# Reading a minibinder interface on a thioredoxin-like ferredoxin

A leucine on a loop near the N terminus marked this site on the thioredoxin-like [2Fe-2S] ferredoxin from the Bacteroidota/Chlorobiota group. A 90-residue minibinder gathered side chains from neighboring strands around it and laid more of its sheet against the target's strands and loops. All structures and binding effects described here were computed with a model, and none was measured.

Target sequence: MSKKYELPSQVVCMCMGSKCRKYNKDYYKDLKDALKKSHLHHQVEILKTDCTGRCKFAPVVCFQPQNRWLIDFSEKEWQKNIQDLFEIKL

Starting binder: MIKVKLEDVLHLNKNNALYMYRAEDDDGRSLGFSVLYYKKIKLANIWVVEGKTYKTLKQKIVEELSEKELEKFIKKEAKKLNFKEILLKQ

Backbone model:
């Protein structure tokens, strides 16, 4: 339904498979709120993904179009990557 | 002269698929191209990618996604850019 919107310049793909969702549910909320607070929510889209076969390495997130993958990552690693890519604090 | 290879396809969810291409010329220059397709609205968001640097290249209506038609488009765009400049950090 995006007949009038600009498409985002970046996308964060967050796996919501059962093993990943245990972590990524909160990470999703944190990122969504931080993007909105920083007025980046029109430029950065968060896509919830189905299980893509990588849930053995939960949690799984990737950043596109850079093709940067985080697997089996800590909250500290999550925060560091968000700061690095978007220059925002969670 | 210009070789275009589909390096990966990710079926992210029911609406979104991500296609990752690489174009290379005879001189060993290469550029990445990422295509995020939104099936419900038949819209492709296309980036050109070089390392950590990327740029939105085009957002276009695609009634039926064809890997070969994307390949032709990417070959055309790589020629147009002449593999020269994706310098977001300069």
């Amino acid at each position: 339904m995006s007949k009038k919107y600009e498409l985002p310049s970046q996308v964060v793909c967050m796996c919501m498979g059962s093993k990943c969702r245990k972590y990524n549910k909160d990470y999703y909320k944190d990122l969504k709120d931080a993007l909105k607070k920083s007025h980046l929510h029109h430029q950065v889209e968060i896509l919830k993904t189905d299980c893509t076969g990588r849930c053995k390495f939960a949690p799984v997130v990737c950043f596109q179009p850079q093709n940067r993958w985080l697997i089996d990552f800590s909250e500290k690693e999550w925060q560091k990557n968000i700061q690095d890519l978007f220059e925002i604090k969670l | 002269m210009i070789k275009v290879k589909l390096e990966d396809v990710l079926h992210l969810n029911k609406n979104n698929a991500l296609y990752m291409y690489r174009a290379e010329d005879d001189d060993g220059r290469s550029l990445g191209f990422s295509v995020l397709y939104y099936k419900k609205i038949k819209l492709a968001n296309i980036w050109v990618v070089e390392g950590k640097t990327y740029k939105t290249l085009k957002q276009k209506i695609v009634e039926e996604l064809s890997e070969k038609e994307l390949e032709k488009f990417i070959k055309k765009e790589a020629k147009k850019l002449n593999f020269k400049e994706i310098l977001l950090k300069q």

Each trial made replacements in the reference, meaning the best binder so far, and was judged against it. The starting design was the first reference.

## Trial 1: Q59R

Binder Q59, on strand 5, rested against that loop leucine, target L7. With arginine in its place, predicted binding was weaker. R59 still touched L7, and binder L36 gained target V11, so the contacts did not explain the loss.

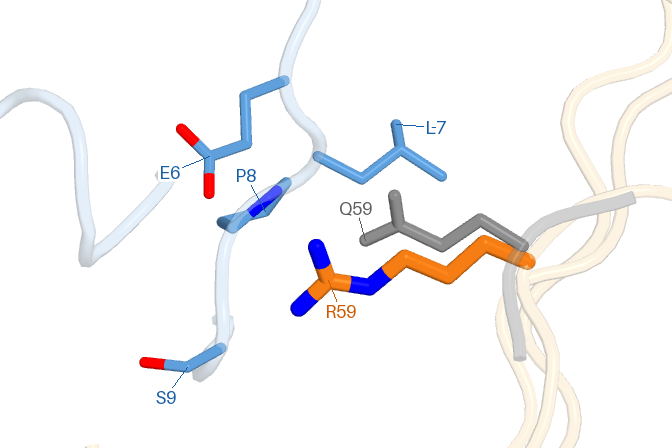
Q59R near target E6, L7, P8 and S9, with the old side chain gray, the new one orange and target residues blue. Dashes in these pictures mark polar contacts in a single prediction; some don't hold up in repeat predictions, and the text doesn't count them.

## Trial 2: L36E

On strand 3, binder L36 lay against target L47. Glutamate here was strongly disfavored by the calculation. The binder could no longer be placed reliably, probably because burying a carboxylate against a leucine costs hydration and offers no polar partner in return.

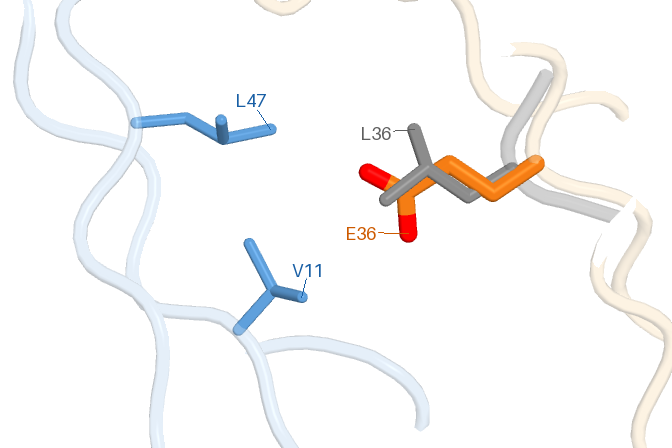
L36E laid onto the reference pose, beside target V11 and L47.

## Trial 3: Y38H

Binder Y38, also on strand 3, contacted target L7 and E45 and hydrogen-bonded to the latter. The histidine variant came out far behind in the prediction. No dependable complex emerged, suggesting that the shorter side chain could not both cover the leucine and reach the glutamate.

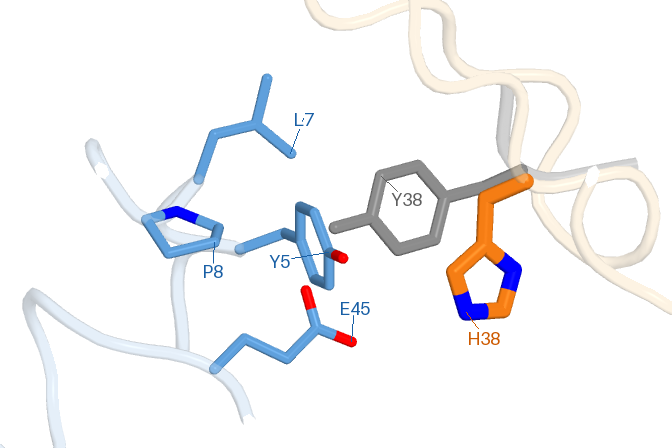
Y38H with target Y5, L7, P8 and E45.

## Trial 4: L18T+L43V+Y54D

Binder L18 on strand 2 touched target Q64, and binder L43 on strand 4 touched target L7. Binder Y54 on strand 5 lay across target Q10, P65 and Q66, with a hydrogen bond to Q10. Together the replacements made predicted binding much weaker.

T18 only grazed Q64, V43 had no steady partner, and D54 kept Q66 alone. Binder I61 took over from Q59 against target L7. Shrinking all three side chains probably removed too much packing, though their shares could not be separated.

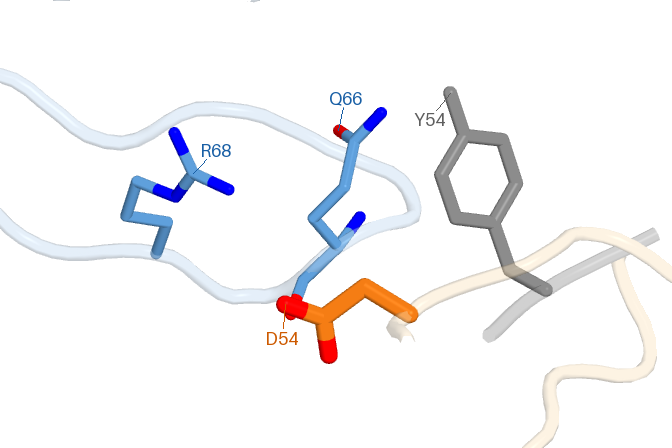
Y54D near target Q66 and R68, with the old binder laid onto the new pose.

## Trial 5: L12I+M20F+L36M

Binder L12 on strand 1 contacted target C13 and T49 and made a main-chain hydrogen bond with D50. Binder M20 on strand 2 skimmed target Q64 and N67, while binder L36 met target L47. The combination was computed to be unfavorable.

I12 kept the old contacts and added target L47, F20 settled onto Q64 and N67, and M36 added target V11. These gains did not account for the result, a reminder that more contact need not mean a better fit.

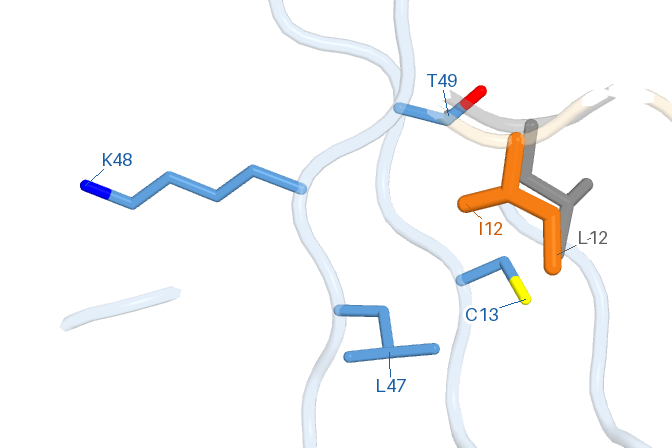
L12I with target C13, L47, K48 and T49.

## Trial 6: N13L+L18K+N45H

Binder N13 on strand 1 hydrogen-bonded to the backbone of target K48, and binder L18 touched target Q64. Binder N45 on strand 4 leaned on target L7 and bonded to the backbone of P8. The calculation heavily disfavored this set and gave no trustworthy arrangement of the chains. Leucine cannot replace a side-chain hydrogen bond, and lysine put charge at a packing position, but any of the three replacements could have been responsible.

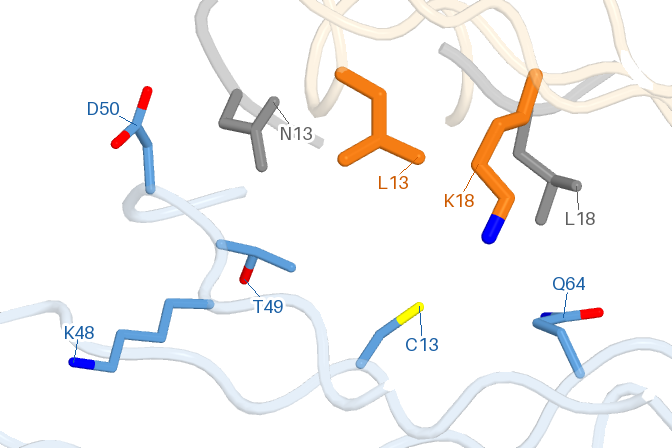
N13L and L18K laid onto the reference pose, near target C13, K48, T49, D50 and Q64.

## Trial 7: L36I

Binder L36, the partner of target L47, was exchanged for its isomer. Predicted binding was essentially unchanged, and the reference was kept. I36 touched both V11 and L47 of the target. Elsewhere, binder D8 formed a salt bridge with target R54 and binder S34 engaged target Q64 and P65, while binder L12 lost target C13. Conserving size and hydrophobicity probably made the exchange tolerable.

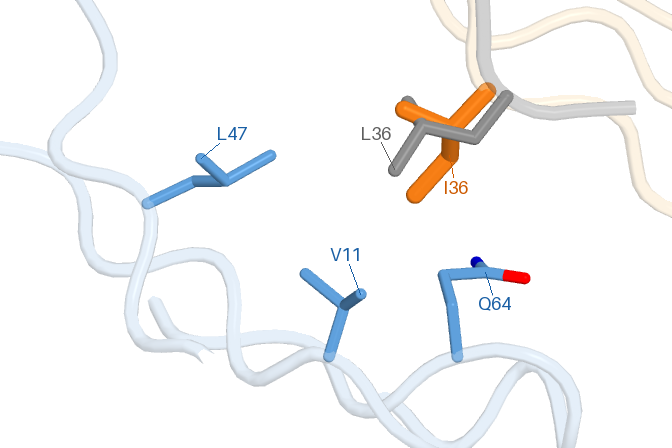
L36I with target V11, L47 and Q64.

## Trial 8: S34N+V49I+K52V

Target P65 was brushed by binder S34 on strand 3 and contacted more fully by binder V49 on strand 4. Binder K52, in a loop, sat near the like charge of target R68. This variant came out behind in the prediction.

N34 hydrogen-bonded to target Q64, but I49 hardly reached P65 and V52 made no lasting contact. Binder L12 lost target C13, and binder Y54 stopped packing against target Q10. The looser fit may have outweighed any relief of repulsion.

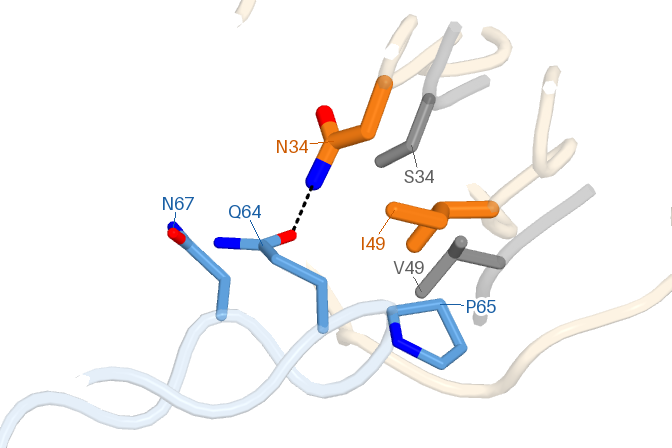
S34N and V49I with target Q64, P65 and N67.

## Trial 9: N16Y+L36Q+N45L

Binder N16, on strand 2, and L36 both lay against target L47, while binder N45 held target L7 and the P8 backbone. Predicted binding was far weaker after the replacements, and the complex was too uncertain to read. A polar amide beside L47, crowding by the tyrosine and the missing bond to P8 were all plausible causes.

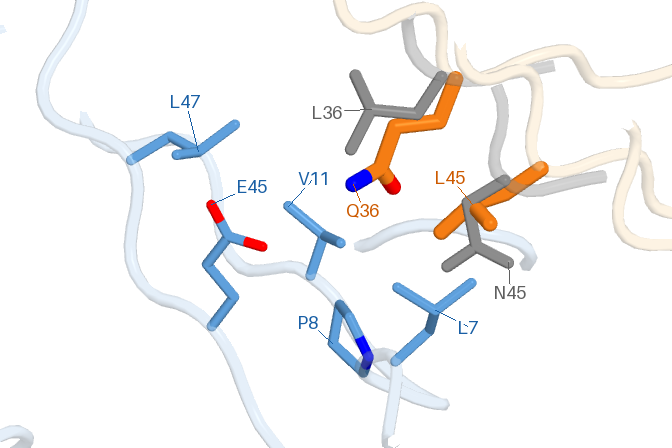
N45L and L36Q with target L7, P8, V11, E45 and L47.

## Trial 10: N45F+V49E+K52Q

These replacements removed binder N45 from target L7 and P8, binder V49 from target P65, and binder K52 from beside target R68. They were computed to be highly unfavorable.

F45 touched L7 and P8 without the hydrogen bond, and neither E49 nor Q52 found a stable partner. The bonds from binder W47 to the target S9 backbone and from binder Y54 to target Q10 also disappeared. Losing this row of polar anchors was the likely cost.

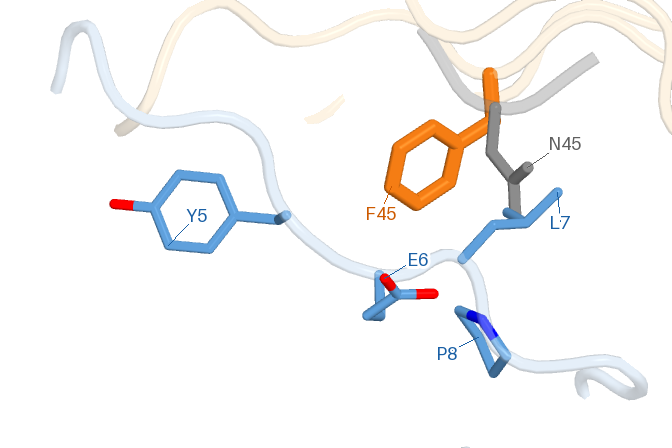
N45F with target Y5, E6, L7 and P8.

## Trial 11: L36F

An aromatic ring replaced binder L36 against target L47. The calculation disfavored it. F36 reached target V11 as well as L47, and binder L12 also met L47, but binder Y38 no longer packed against target E45. The extra bulk may have disturbed that neighboring tyrosine.

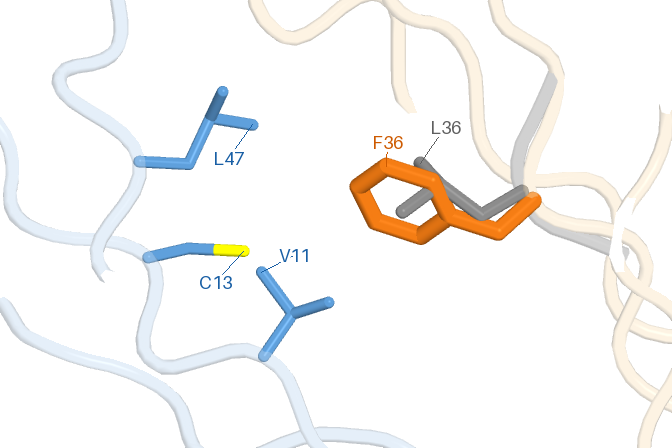
L36F with target V11, C13 and L47.

## Trial 12: K52Y

Binder K52, whose positive charge lay close to target R68, became tyrosine. Predicted binding was stronger, and this variant became the reference. Y52 lay against target Q66 and R68. The replacement probably helped by removing the repulsion while supplying a ring that could pack against the arginine.

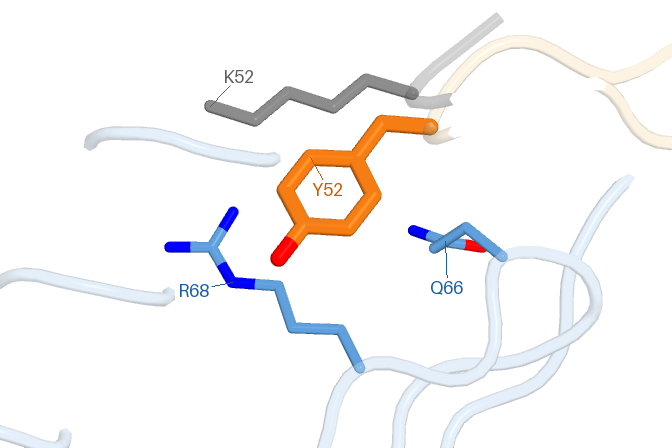
K52Y with target Q66 and R68.

## Trial 13: L43K

In the new reference, binder L43 contacted target Y5 and L7. Lysine there came out far behind in the prediction, with no well-defined binding geometry. A charged amine was presumably a poor match for this aromatic and aliphatic patch.

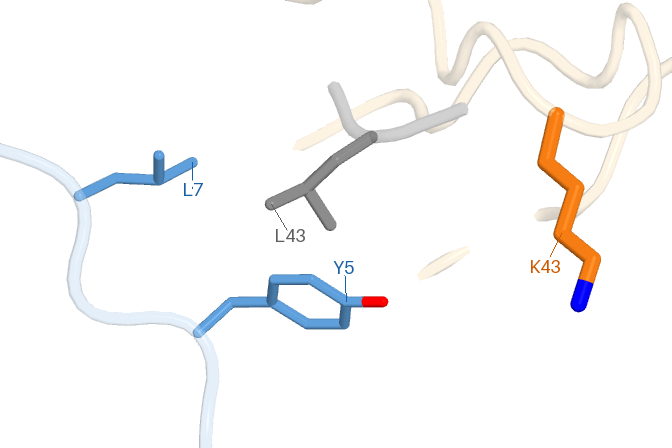
L43K laid onto the reference pose, beside target Y5 and L7.

## Trial 14: Q59R

Binder Q59, still against target L7, was again replaced by arginine, now alongside Y52. The change was computed to be unfavorable. R59 kept the packing and even added a hydrogen bond to the L7 backbone. Since arginine lost in both backgrounds, charge beside this leucine may carry a cost that the contacts did not reveal.

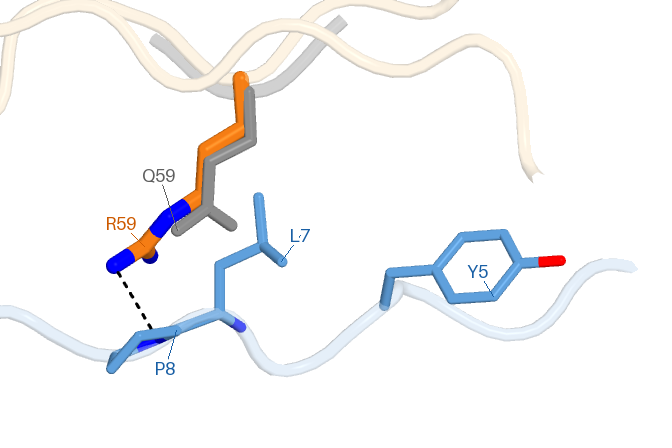
Q59R with target Y5, L7 and P8.

## Trial 15: D8E+L18I+Q59V

Binder D8 on strand 1 had no regular partner, whereas binder L18 touched target Q64 and binder Q59 touched target L7. The three replacements gave weaker predicted binding.

E8 stayed free, I18 kept Q64, and V59 let go of L7. Binder I61 and Y54 picked up target L7 and N67, respectively, but binder L36, Y38 and V49 lost their packing against target L47, E45 and P65. That pattern suggested a less snug seating of the sheet.

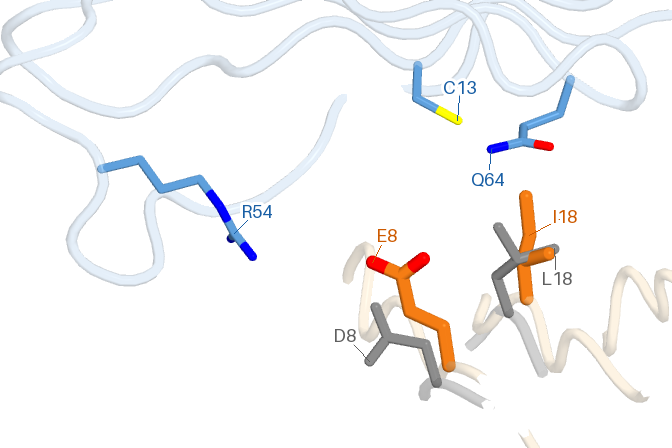
L18I and D8E with target C13, R54 and Q64.

## Trial 16: Y38M

Methionine took the place of binder Y38, which had spanned target L7 and E45. The calculation strongly disfavored the variant and could not settle on a complex. Taken with the histidine result, this implied that tyrosine's combination of a broad ring and a terminal hydroxyl mattered here.

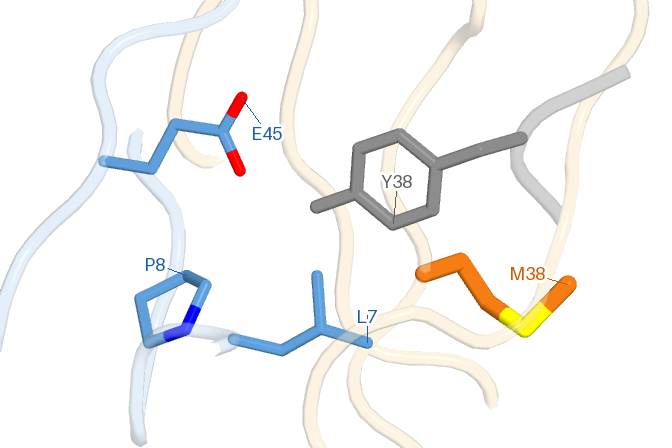
Y38M laid onto the reference pose, near target L7, P8 and E45.

## Trial 17: I2V+Y52D+Y54F

Binder I2 on strand 1 made no steady contact, and binder Y52 rested on target Q66 and R68. Binder Y54 covered target Q10, P65 and Q66 and hydrogen-bonded to Q10. The set came out ahead in the prediction, and all three replacements entered the reference.

D52 formed a salt bridge with R68, F54 kept the ring's packing without the hydrogen bond, and V2 remained unengaged. Charge pairing was the most appealing explanation, as position 52 had gone from positive through neutral to negative beside an arginine. No variant isolated it, however.

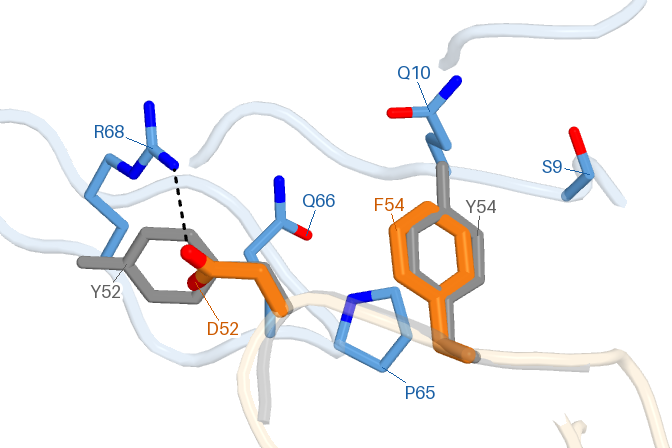
Y54F and Y52D with target S9, Q10, P65, Q66 and R68.

## Trial 18: I74V

Binder I74, on helix 1, had no consistent contact with the target. Valine came out about level in the prediction and was not carried forward. V74 found no partner either, so the missing methyl group probably mattered little to the interface.

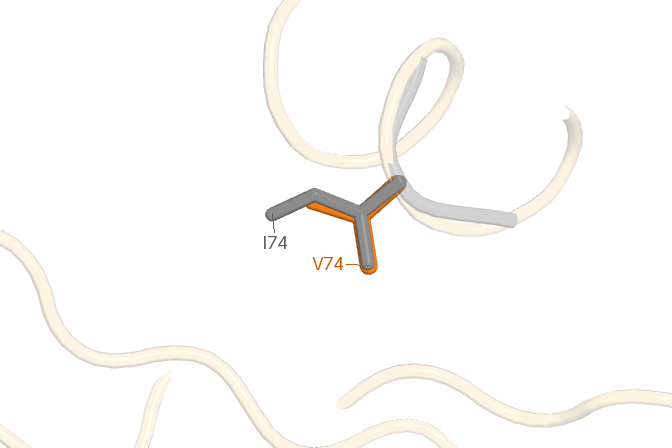
I74V, with no target residue close enough to be drawn.

## Trial 19: N45L

Binder N45, touching target L7 and hydrogen-bonded to the P8 backbone, became leucine. Predicted binding was weaker. L45 packed against both residues but could not supply the bond. Despite some new packing elsewhere, binder D52 lost its salt bridge with target R68, and binder V49 and F54 slipped off target P65 and Q10. The amide may therefore have helped hold the sheet in position.

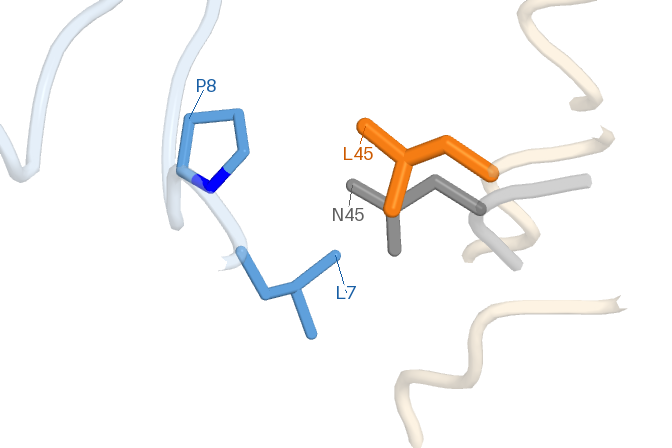
N45L with target L7 and P8.

## The final design: I2V+K52D+Y54F

The best design was the reference from trial 17, which differed from the start by I2V+K52D+Y54F. It was favored by the calculation over the starting binder, and its interface was predicted with confidence.

Final binder: MVKVKLEDVLHLNKNNALYMYRAEDDDGRSLGFSVLYYKKIKLANIWVVEGDTFKTLKQKIVEELSEKELEKFIKKEAKKLNFKEILLKQ

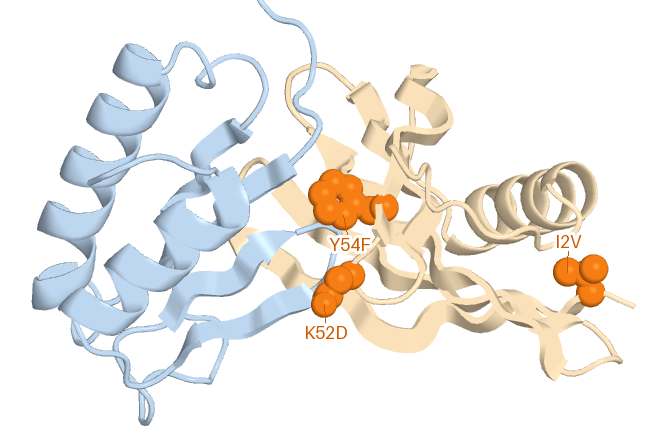
The whole final complex, with the target pale blue, the binder pale orange and the side chains changed by I2V+K52D+Y54F as orange spheres.

## What this target wants from a binder

Around target L7, the predictions favored uncharged side chains on the binder: tyrosine at 38 to reach target E45, leucine at 43, asparagine at 45 to bond with the target P8 backbone, and glutamine at 59. Against target L47, they favored leucine or isoleucine at binder position 36. Near target R68, tyrosine was preferred to lysine at binder position 52, and the best design carried aspartate there, together with a phenylalanine at 54 that covered target P65 without a hydroxyl.

That design also retained hydrogen bonds from binder L12, N13 and W47 to the target backbone, and packing from binder L10, L18 and V49, although none of these positions was tested alone. The predictions argued against putting charge beside target L7 or L47, placing a bulky ring at binder position 36, and trading the hydrogen bonds of binder Y38 or N45 for hydrophobic side chains.